# Mutating a nanobody against a Bifidobacterium simiarum toxin

The target is a toxin from Bifidobacterium simiarum, possibly a single domain of it: MNDHFIWFDSKFPWQVYLRIREDDVPAKILRSAYKHQLTTTDIIHAWRTSIGPIAVDDSREDAVYIFLGPKPHAMSWIELGVIFRNDIPIIAHAMKARPKYLRKAGLL

The starting binder is a nanobody, numbered sequentially along its chain: QVQLQESGGGLVQAGGSLRLSCAVSGIISSIAGVYWYRQAPGKQRELVAIIYSDGYTNYADSAKGRFTISRDNTKNTVYLQMDNLKPEDTAVYYCNAGGYFRQYWGQGTQVTVSS

In silico complex, binder last:
Amino acid sequence: MNDHFIWFDSKFPWQVYLRIREDDVPAKILRSAYKHQLTTTDIIHAWRTSIGPIAVDDSREDAVYIFLGPKPHAMSWIELGVIFRNDIPIIAHAMKARPKYLRKAGLL
Amino acid sequence: QVQLQESGGGLVQAGGSLRLSCAVSGIISSIAGVYWYRQAPGKQRELVAIIYSDGYTNYADSAKGRFTISRDNTKNTVYLQMDNLKPEDTAVYYCNAGGYFRQYWGQGTQVTVSS
């Protein structure tokens, strides 16, 4: 039983994808994820310790799912934009979390 | 699945101390960090202190030098020692644990600091 309960405003069925493995969810990181000066170590840490998805941006060709993970050695959160293809998470975006997503997760 | 239970809140005079506890049960290996938040009436929830599974700690500016977060792994409990309390520390204090796409909240414990 690998599912976890998460409170979301979204009605998307995230449980199906997240049943693969709790502690080993590999992801591909696109070059675009580095645009805001976060390191690979920051992004991997935020992903492995993230909560979400807390939102989806469905205005683009691929839906982008928003996850939040802590920034190492800081009192701040990293916002990750994640696309799923062939059940592989692809981190396309990483930046300091915007307040709107922190509020949506109950962290503000 | 993880359950969090806070305790240790109460009424204290300014300058006094309280120690809050967050007892953590369930699948603890799925938790990357434990956080203390607080929320005063009419205010945004604010992060007060963090402790990661590797032992890293950090504090909000309002808490530095007065609050200490710590962990007892034999009891699976995270503590927030609050010293030199001020009326502006009055709030409901919540523990939060997160990681692996999940987060969990306790029910909160009230801290009231009188002048």

All structures and verdicts on binding here come from computation, not from experiment.

## Round 1: F101L + R102K

In CDR3 of the starting design, our reference, F101 rests against target W47 and F67 and makes backbone hydrogen bonds with target S50 and G52. Binder R102 only grazes target S50 and I51. What does F101L + R102K do?

The pair is computed to be strongly unfavorable, and no reliable binding pose emerges. Leucine may be a poor substitute for a ring among aromatic neighbors, though either mutation could be responsible.

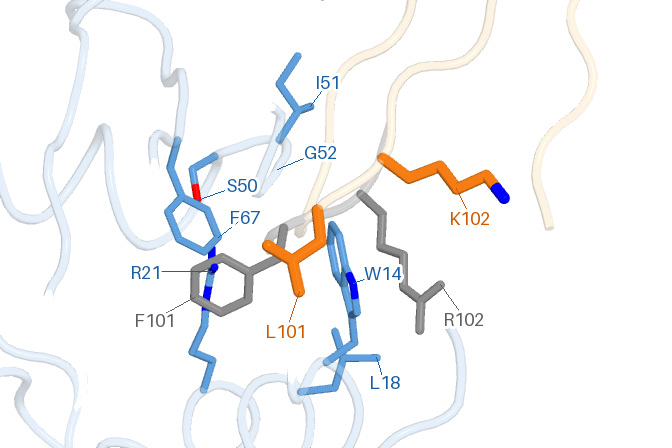
F101L + R102K near target S50, I51 and F67, with old side chains gray, new ones orange and target residues blue. Dashes in these pictures mark polar contacts in a single prediction; the text follows the consensus of the predictions, so the two can differ.

## Round 2: V34M + Y56G

V34 in CDR1 has no lasting target contact, while Y56 in CDR2 lies against target H73 and hydrogen-bonds to its backbone. How does V34M + Y56G fare?

It is computed to be highly unfavorable, leaving the binder's placement uncertain. Glycine removes the whole side chain that meets H73, a plausible cause, but methionine may contribute.

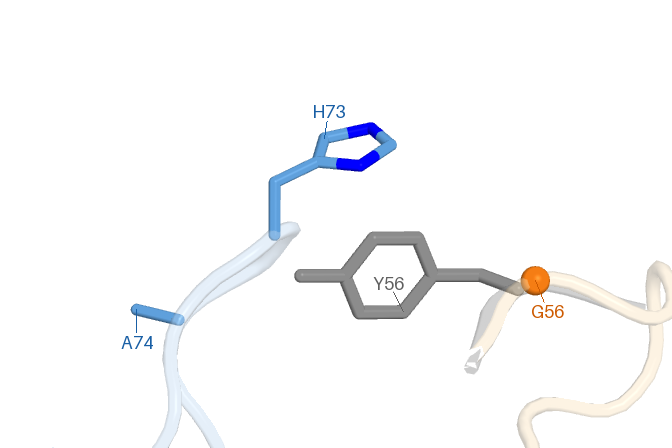
Y56G near target H73 and A74, with the variant laid onto the reference pose.

## Round 3: S30P + Y59T

S30 in CDR1 makes no consistent target contact, and Y59 in CDR2 just brushes target M75. What follows from S30P + Y59T?

The combination is computed to be very unfavorable, with no dependable model of the complex. Such sparse contacts do not explain this; either mutation might disturb the nanobody's own shape.

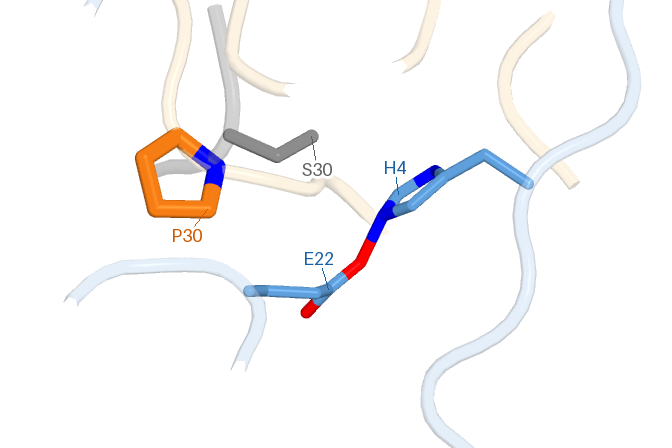
S30P with target H4 and E22, the variant superimposed on the reference pose.

## Round 4: Y35R + Y59R

CDR1's Y35 sits against W77 on a target strand, and binder Y59 skims target M75. What happens with Y35R + Y59R?

This is computed to be strongly unfavorable, and the binder finds no convincing pose. Positive charges may suit these largely nonpolar partners poorly, though the two effects cannot be separated.

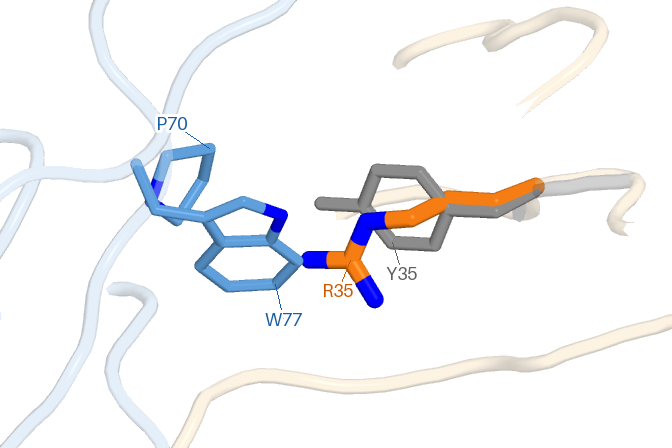
Y35R near target P70 and W77, with the variant placed on the reference pose.

## Round 5: F101R

Binder F101 nestles against target W47 and F67. What is the effect of F101R?

On its own, the mutation is computed to be highly unfavorable, and no trustworthy pose remains. A flexible, charged side chain is probably a poor match for this hydrophobic site.

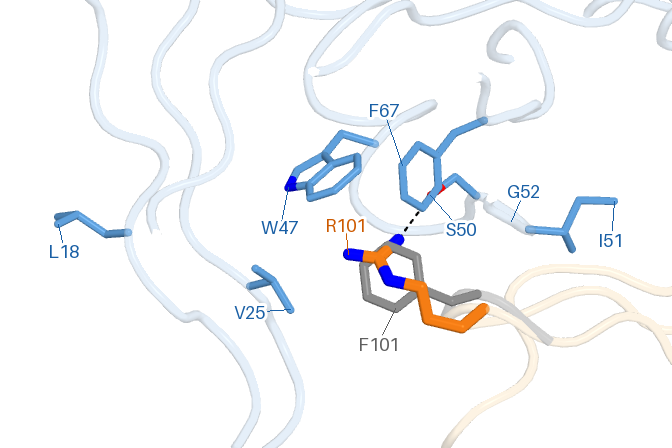
F101R among target V25, W47 and F67.

## Round 6: Y52H + N58F

In CDR2, Y52 touches target H45 and P70 and hydrogen-bonds to the backbone of target K71, while N58 leans on target M75. How does Y52H + N58F compare?

The pair is computed to be very unfavorable, with the docking left unresolved. Histidine offers less surface than tyrosine, and phenylalanine replaces a small polar group with bulk. Either could matter.

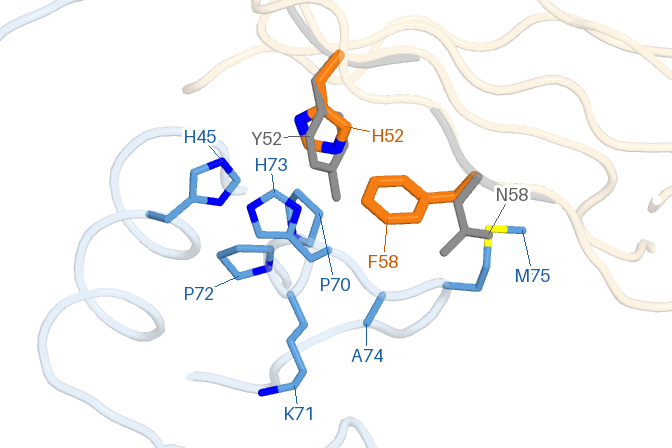
Y52H + N58F near target H45, P70 and M75, with the variant overlaid on the reference pose.

## Round 7: G99R

G99 in CDR3 lies at the edge of contact with target T49, S50 and I51. What does G99R bring?

The change is computed to be strongly unfavorable and yields no credible pose. Arginine may crowd the neighboring backbone pairing, or the loop may need glycine's flexibility.

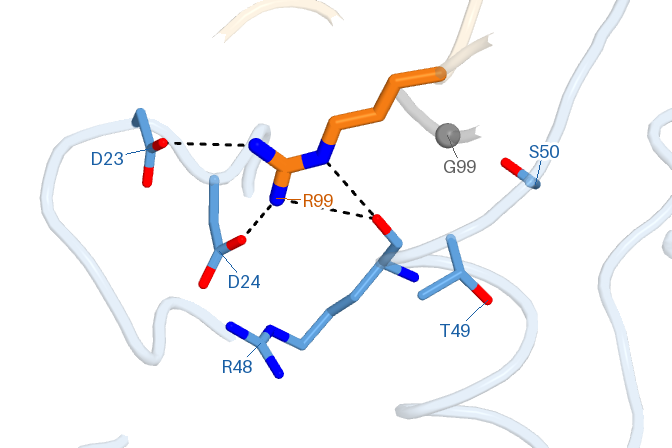
G99R beside target R48, T49 and S50.

## Round 8: Q103L

CDR3's Q103 rests on target I51 and hydrogen-bonds to the backbone of target A105. How does Q103L turn out?

It is computed to be highly unfavorable, and the complex cannot be modelled reliably. Leucine could plausibly still meet I51, but its side chain cannot hydrogen-bond, which suggests that the amide matters.

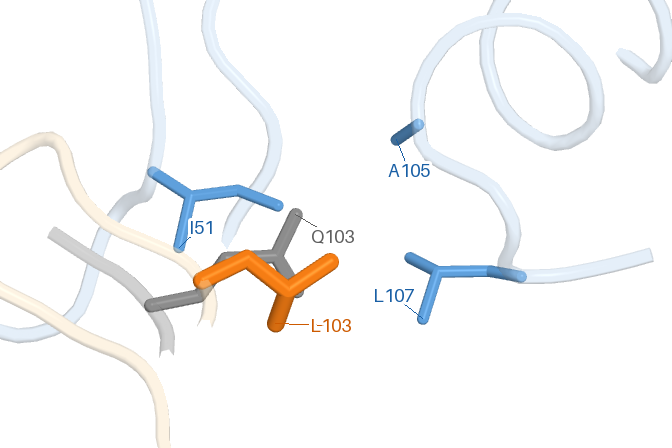
Q103L near target I51, A105 and L107.

## Round 9: S30E + Y59F

Binder S30 has no regular partner on the target, and binder Y59 grazes target M75. What comes of S30E + Y59F?

The pair is computed to be about neutral, so the reference stays. The pose moves, but E30 still lacks a steady contact and F59 still grazes M75. The hydroxyl at position 59 appears dispensable.

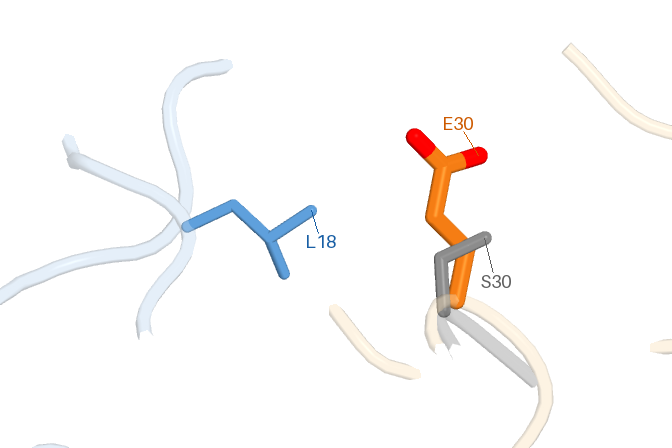
S30E with target L18, the old binder laid onto the new pose.

## Round 10: Y52W

Binder Y52 contacts target H45 and P70, with a hydrogen bond to the target's K71 backbone. What does Y52W do?

This mutation is computed to be strongly favorable, and the variant becomes the reference. The pose shifts, and W52 lies against target P70, P72 and H73, without the K71 bond. Binder D54 now hydrogen-bonds to H73, while binder N58 bonds to that residue's backbone and touches target A74. The broader indole probably fits this proline-rich stretch better and settles the rest of CDR2 against it.

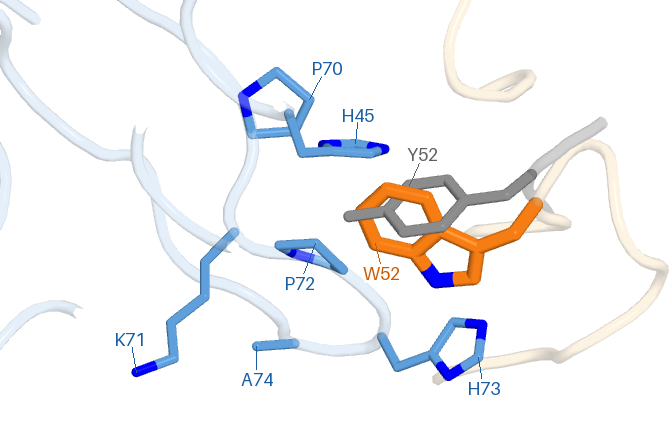
Y52W beside target P70, P72 and H73.

## Round 11: Y35L + R102F

In the new reference, binder Y35 still meets target W77, and binder R102 skims target S50 and I51. How does Y35L + R102F fare?

Together they are computed to be very unfavorable, with no clear binding pose. Losing the ring next to W77 is one possible cause, but the new ring in CDR3 could also interfere.

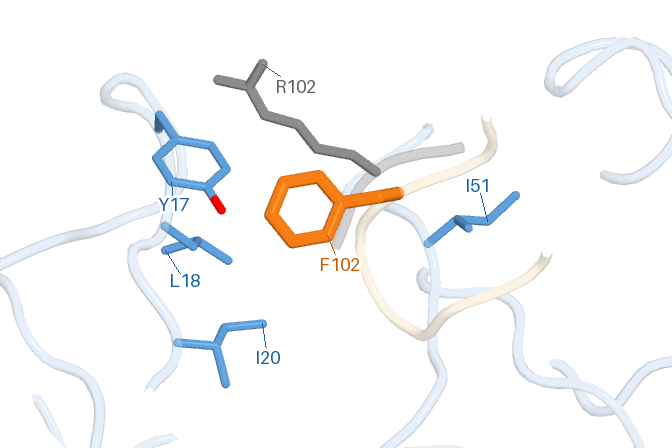
R102F near target Y17, L18 and I51, with the variant laid onto the reference pose.

## Round 12: R102Y

Binder R102 has only marginal contact with target S50 and I51. What is the result of R102Y?

The mutation is computed to be unfavorable. Y102 touches and hydrogen-bonds to target R21, while binder Y100 loses its contact with target I20. The new interaction may come at the expense of the loop's overall fit.

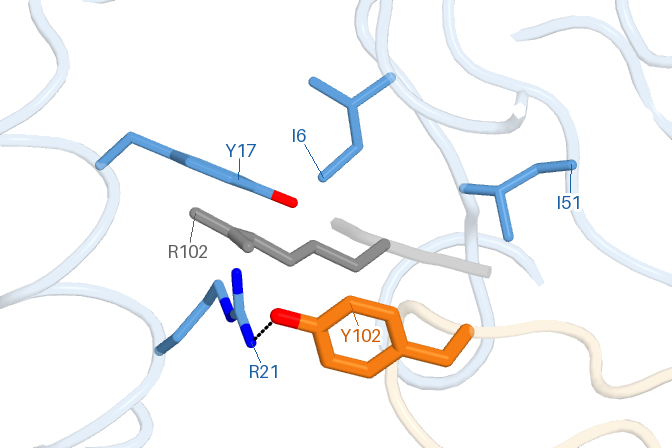
R102Y near target Y17, R21 and I51.

## Round 13: Y100F

In the current reference, CDR3's Y100 lies against target I20 and R21 and hydrogen-bonds to the backbone of target R21 and E22. What does Y100F change?

The effect is computed to be roughly neutral, and the reference keeps Y100. F100 contacts R21 and E22 without the hydrogen bonds, suggesting that those bonds add little net benefit in this pose.

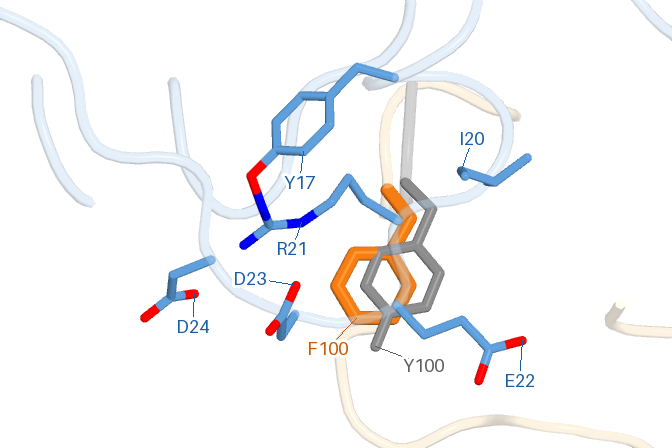
Y100F beside target I20, R21 and E22.

## Round 14: I50L

I50 in CDR2 presses against target M75. How does the isomer swap I50L compare?

It is computed to be strongly unfavorable. L50 still touches M75, binder Y37 gains a hydrogen bond to target W77, and binder W52 gains contact with target H45. These contacts do not account for the decline, although isoleucine's branching may better support the local shape.

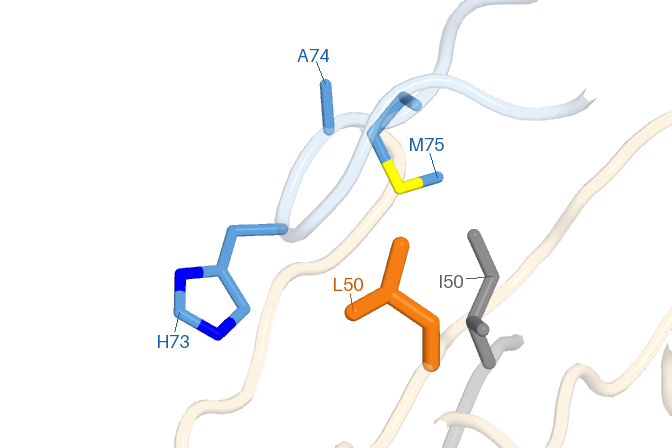
I50L near target H73, A74 and M75.

## Round 15: F101Y

Binder F101 now sits among target F8, L18, I20, V25, W47 and F67, keeping its backbone bonds to target S50 and G52. What follows from F101Y?

Adding the hydroxyl is computed to be highly unfavorable. Y101 contacts target Y17, R21 and W47 and retains the S50 bond but not the one to G52. Binder R45, Y100 and W105 lose touch with target L108, I20 and L107, respectively. The hydrophobic pocket seems unable to accommodate a polar tip.

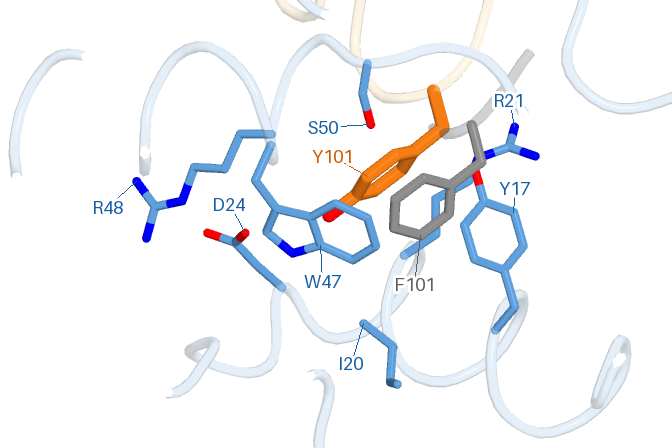
Y101 from F101Y with target Y17, R21, W47 and S50.

## Round 16: Y56S

Binder Y56 lies against target H73. What happens with Y56S?

The substitution is computed to be very unfavorable, and the binder has no settled placement. Serine keeps a hydroxyl but lacks the ring, so this result and the earlier glycine variant both suggest that H73 needs a broad partner.

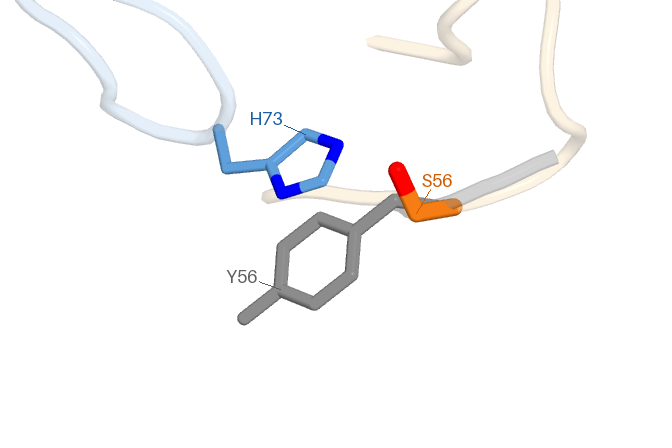
Y56S near target H73, with the variant superimposed on the reference pose.

## Round 17: Y35L

Binder Y35 rests against target W77. How does Y35L fare alone?

Alone, it is computed to be strongly unfavorable, again without a reliable pose. It is therefore sufficient for a decline like that in round 11. Hydrophobicity apparently is not enough here, and tyrosine's reach or flat ring may be needed.

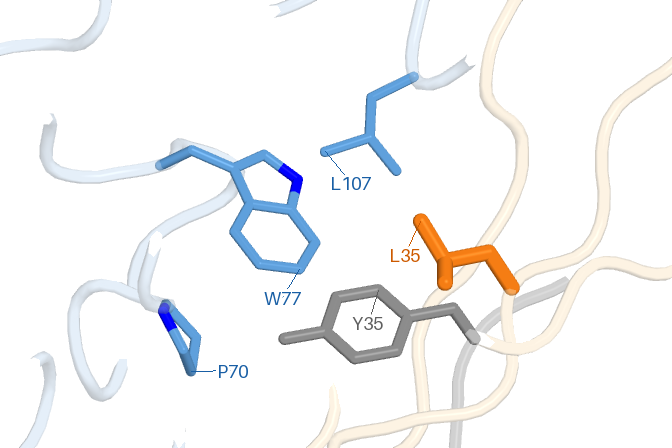
Y35L near target P70, W77 and L107.

## Round 18: F101L

Binder F101 occupies the pocket that includes target V25, W47 and F67. What does F101L do by itself?

The single mutation is computed to be highly unfavorable, with no convincing complex. Leucine probably underfills the pocket. Taken with the arginine and tyrosine variants, this points to a need for a side chain that is both aromatic and nonpolar.

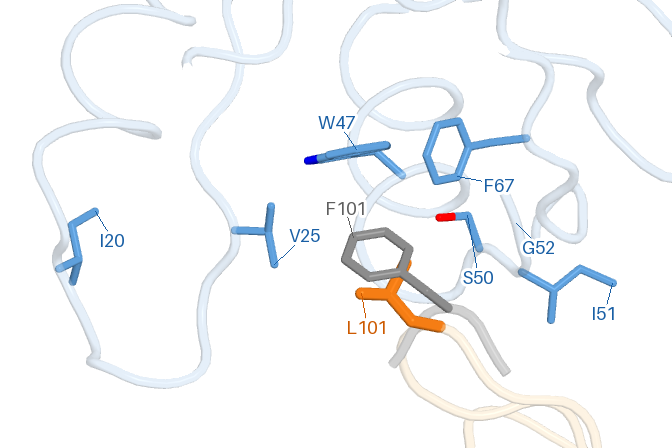
F101L among target V25, W47 and F67.

## Round 19: G33P + S53E

Neither G33 in CDR1 nor S53 in CDR2 makes a lasting target contact. What comes of G33P + S53E?

The pair is computed to be favorable and is carried into the reference. P33 meets target P70, and E53 touches and hydrogen-bonds to H45 on a target helix. Binder I31 gains target R21, and binder W52 gains target H45 and K71. Meanwhile, binder Y37, R45 and N58 lose contact with target L107, L108 and A74, respectively. Proline may stiffen CDR1 while glutamate gives the histidine a polar partner, but neither can be credited separately.

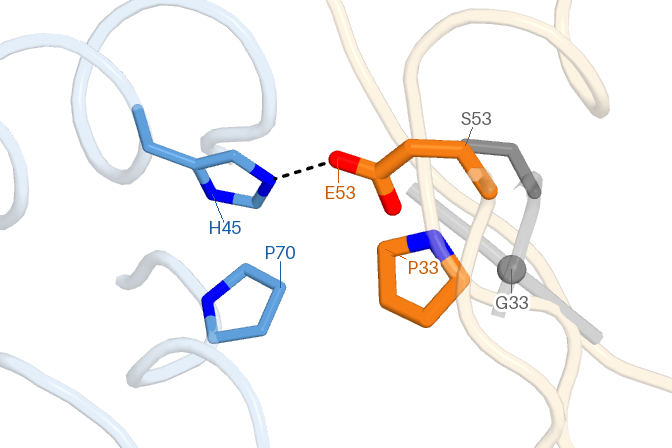
G33P + S53E beside target H45 and P70.

## The resulting design

The best design carries G33P + Y52W + S53E: QVQLQESGGGLVQAGGSLRLSCAVSGIISSIAPVYWYRQAPGKQRELVAIIWEDGYTNYADSAKGRFTISRDNTKNTVYLQMDNLKPEDTAVYYCNAGGYFRQYWGQGTQVTVSS

Relative to the start, it is computed to be strongly favorable, and its interface is predicted with confidence.

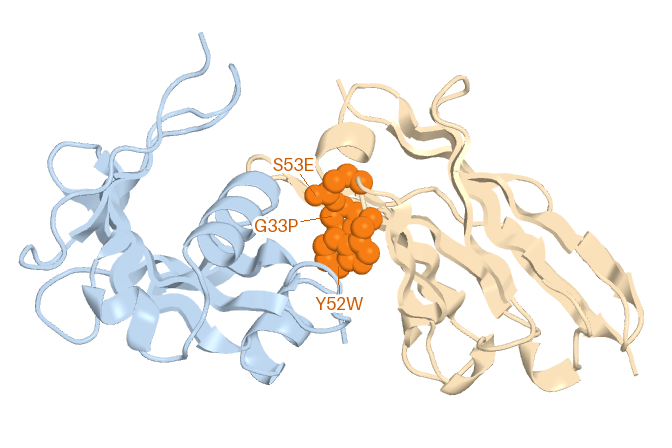
The whole final complex, with the target pale blue, the binder pale orange and side chains that differ from the start as orange spheres.

## What this target wants from a binder

The predictions favor phenylalanine at binder position 101, against target V25, W47 and F67, with its backbone paired to target S50 and G52. Nearby, they favor glycine at 99 and a glutamine at 103 that can hydrogen-bond to the target's A105 backbone. Binder position 100 accepts either tyrosine or phenylalanine in the setting tested.

Along the target's P70 to W77 stretch, the models prefer broad rings: binder W52 over P70 to H73, Y56 against H73 and Y35 against W77. Binder I50 suits target M75, while binder D54 and N58 supply hydrogen bonds to H73. Binder P33 and E53, as a pair, extend the interface at target P70 and H45.

The predictions argue against replacing binder F101 with leucine, arginine or tyrosine, shrinking Y35 or Y56, putting arginine at 99, and putting leucine at 50 or 103. New contacts alone are a poor guide, since R102Y and I50L both add a hydrogen bond yet are computed to be unfavorable.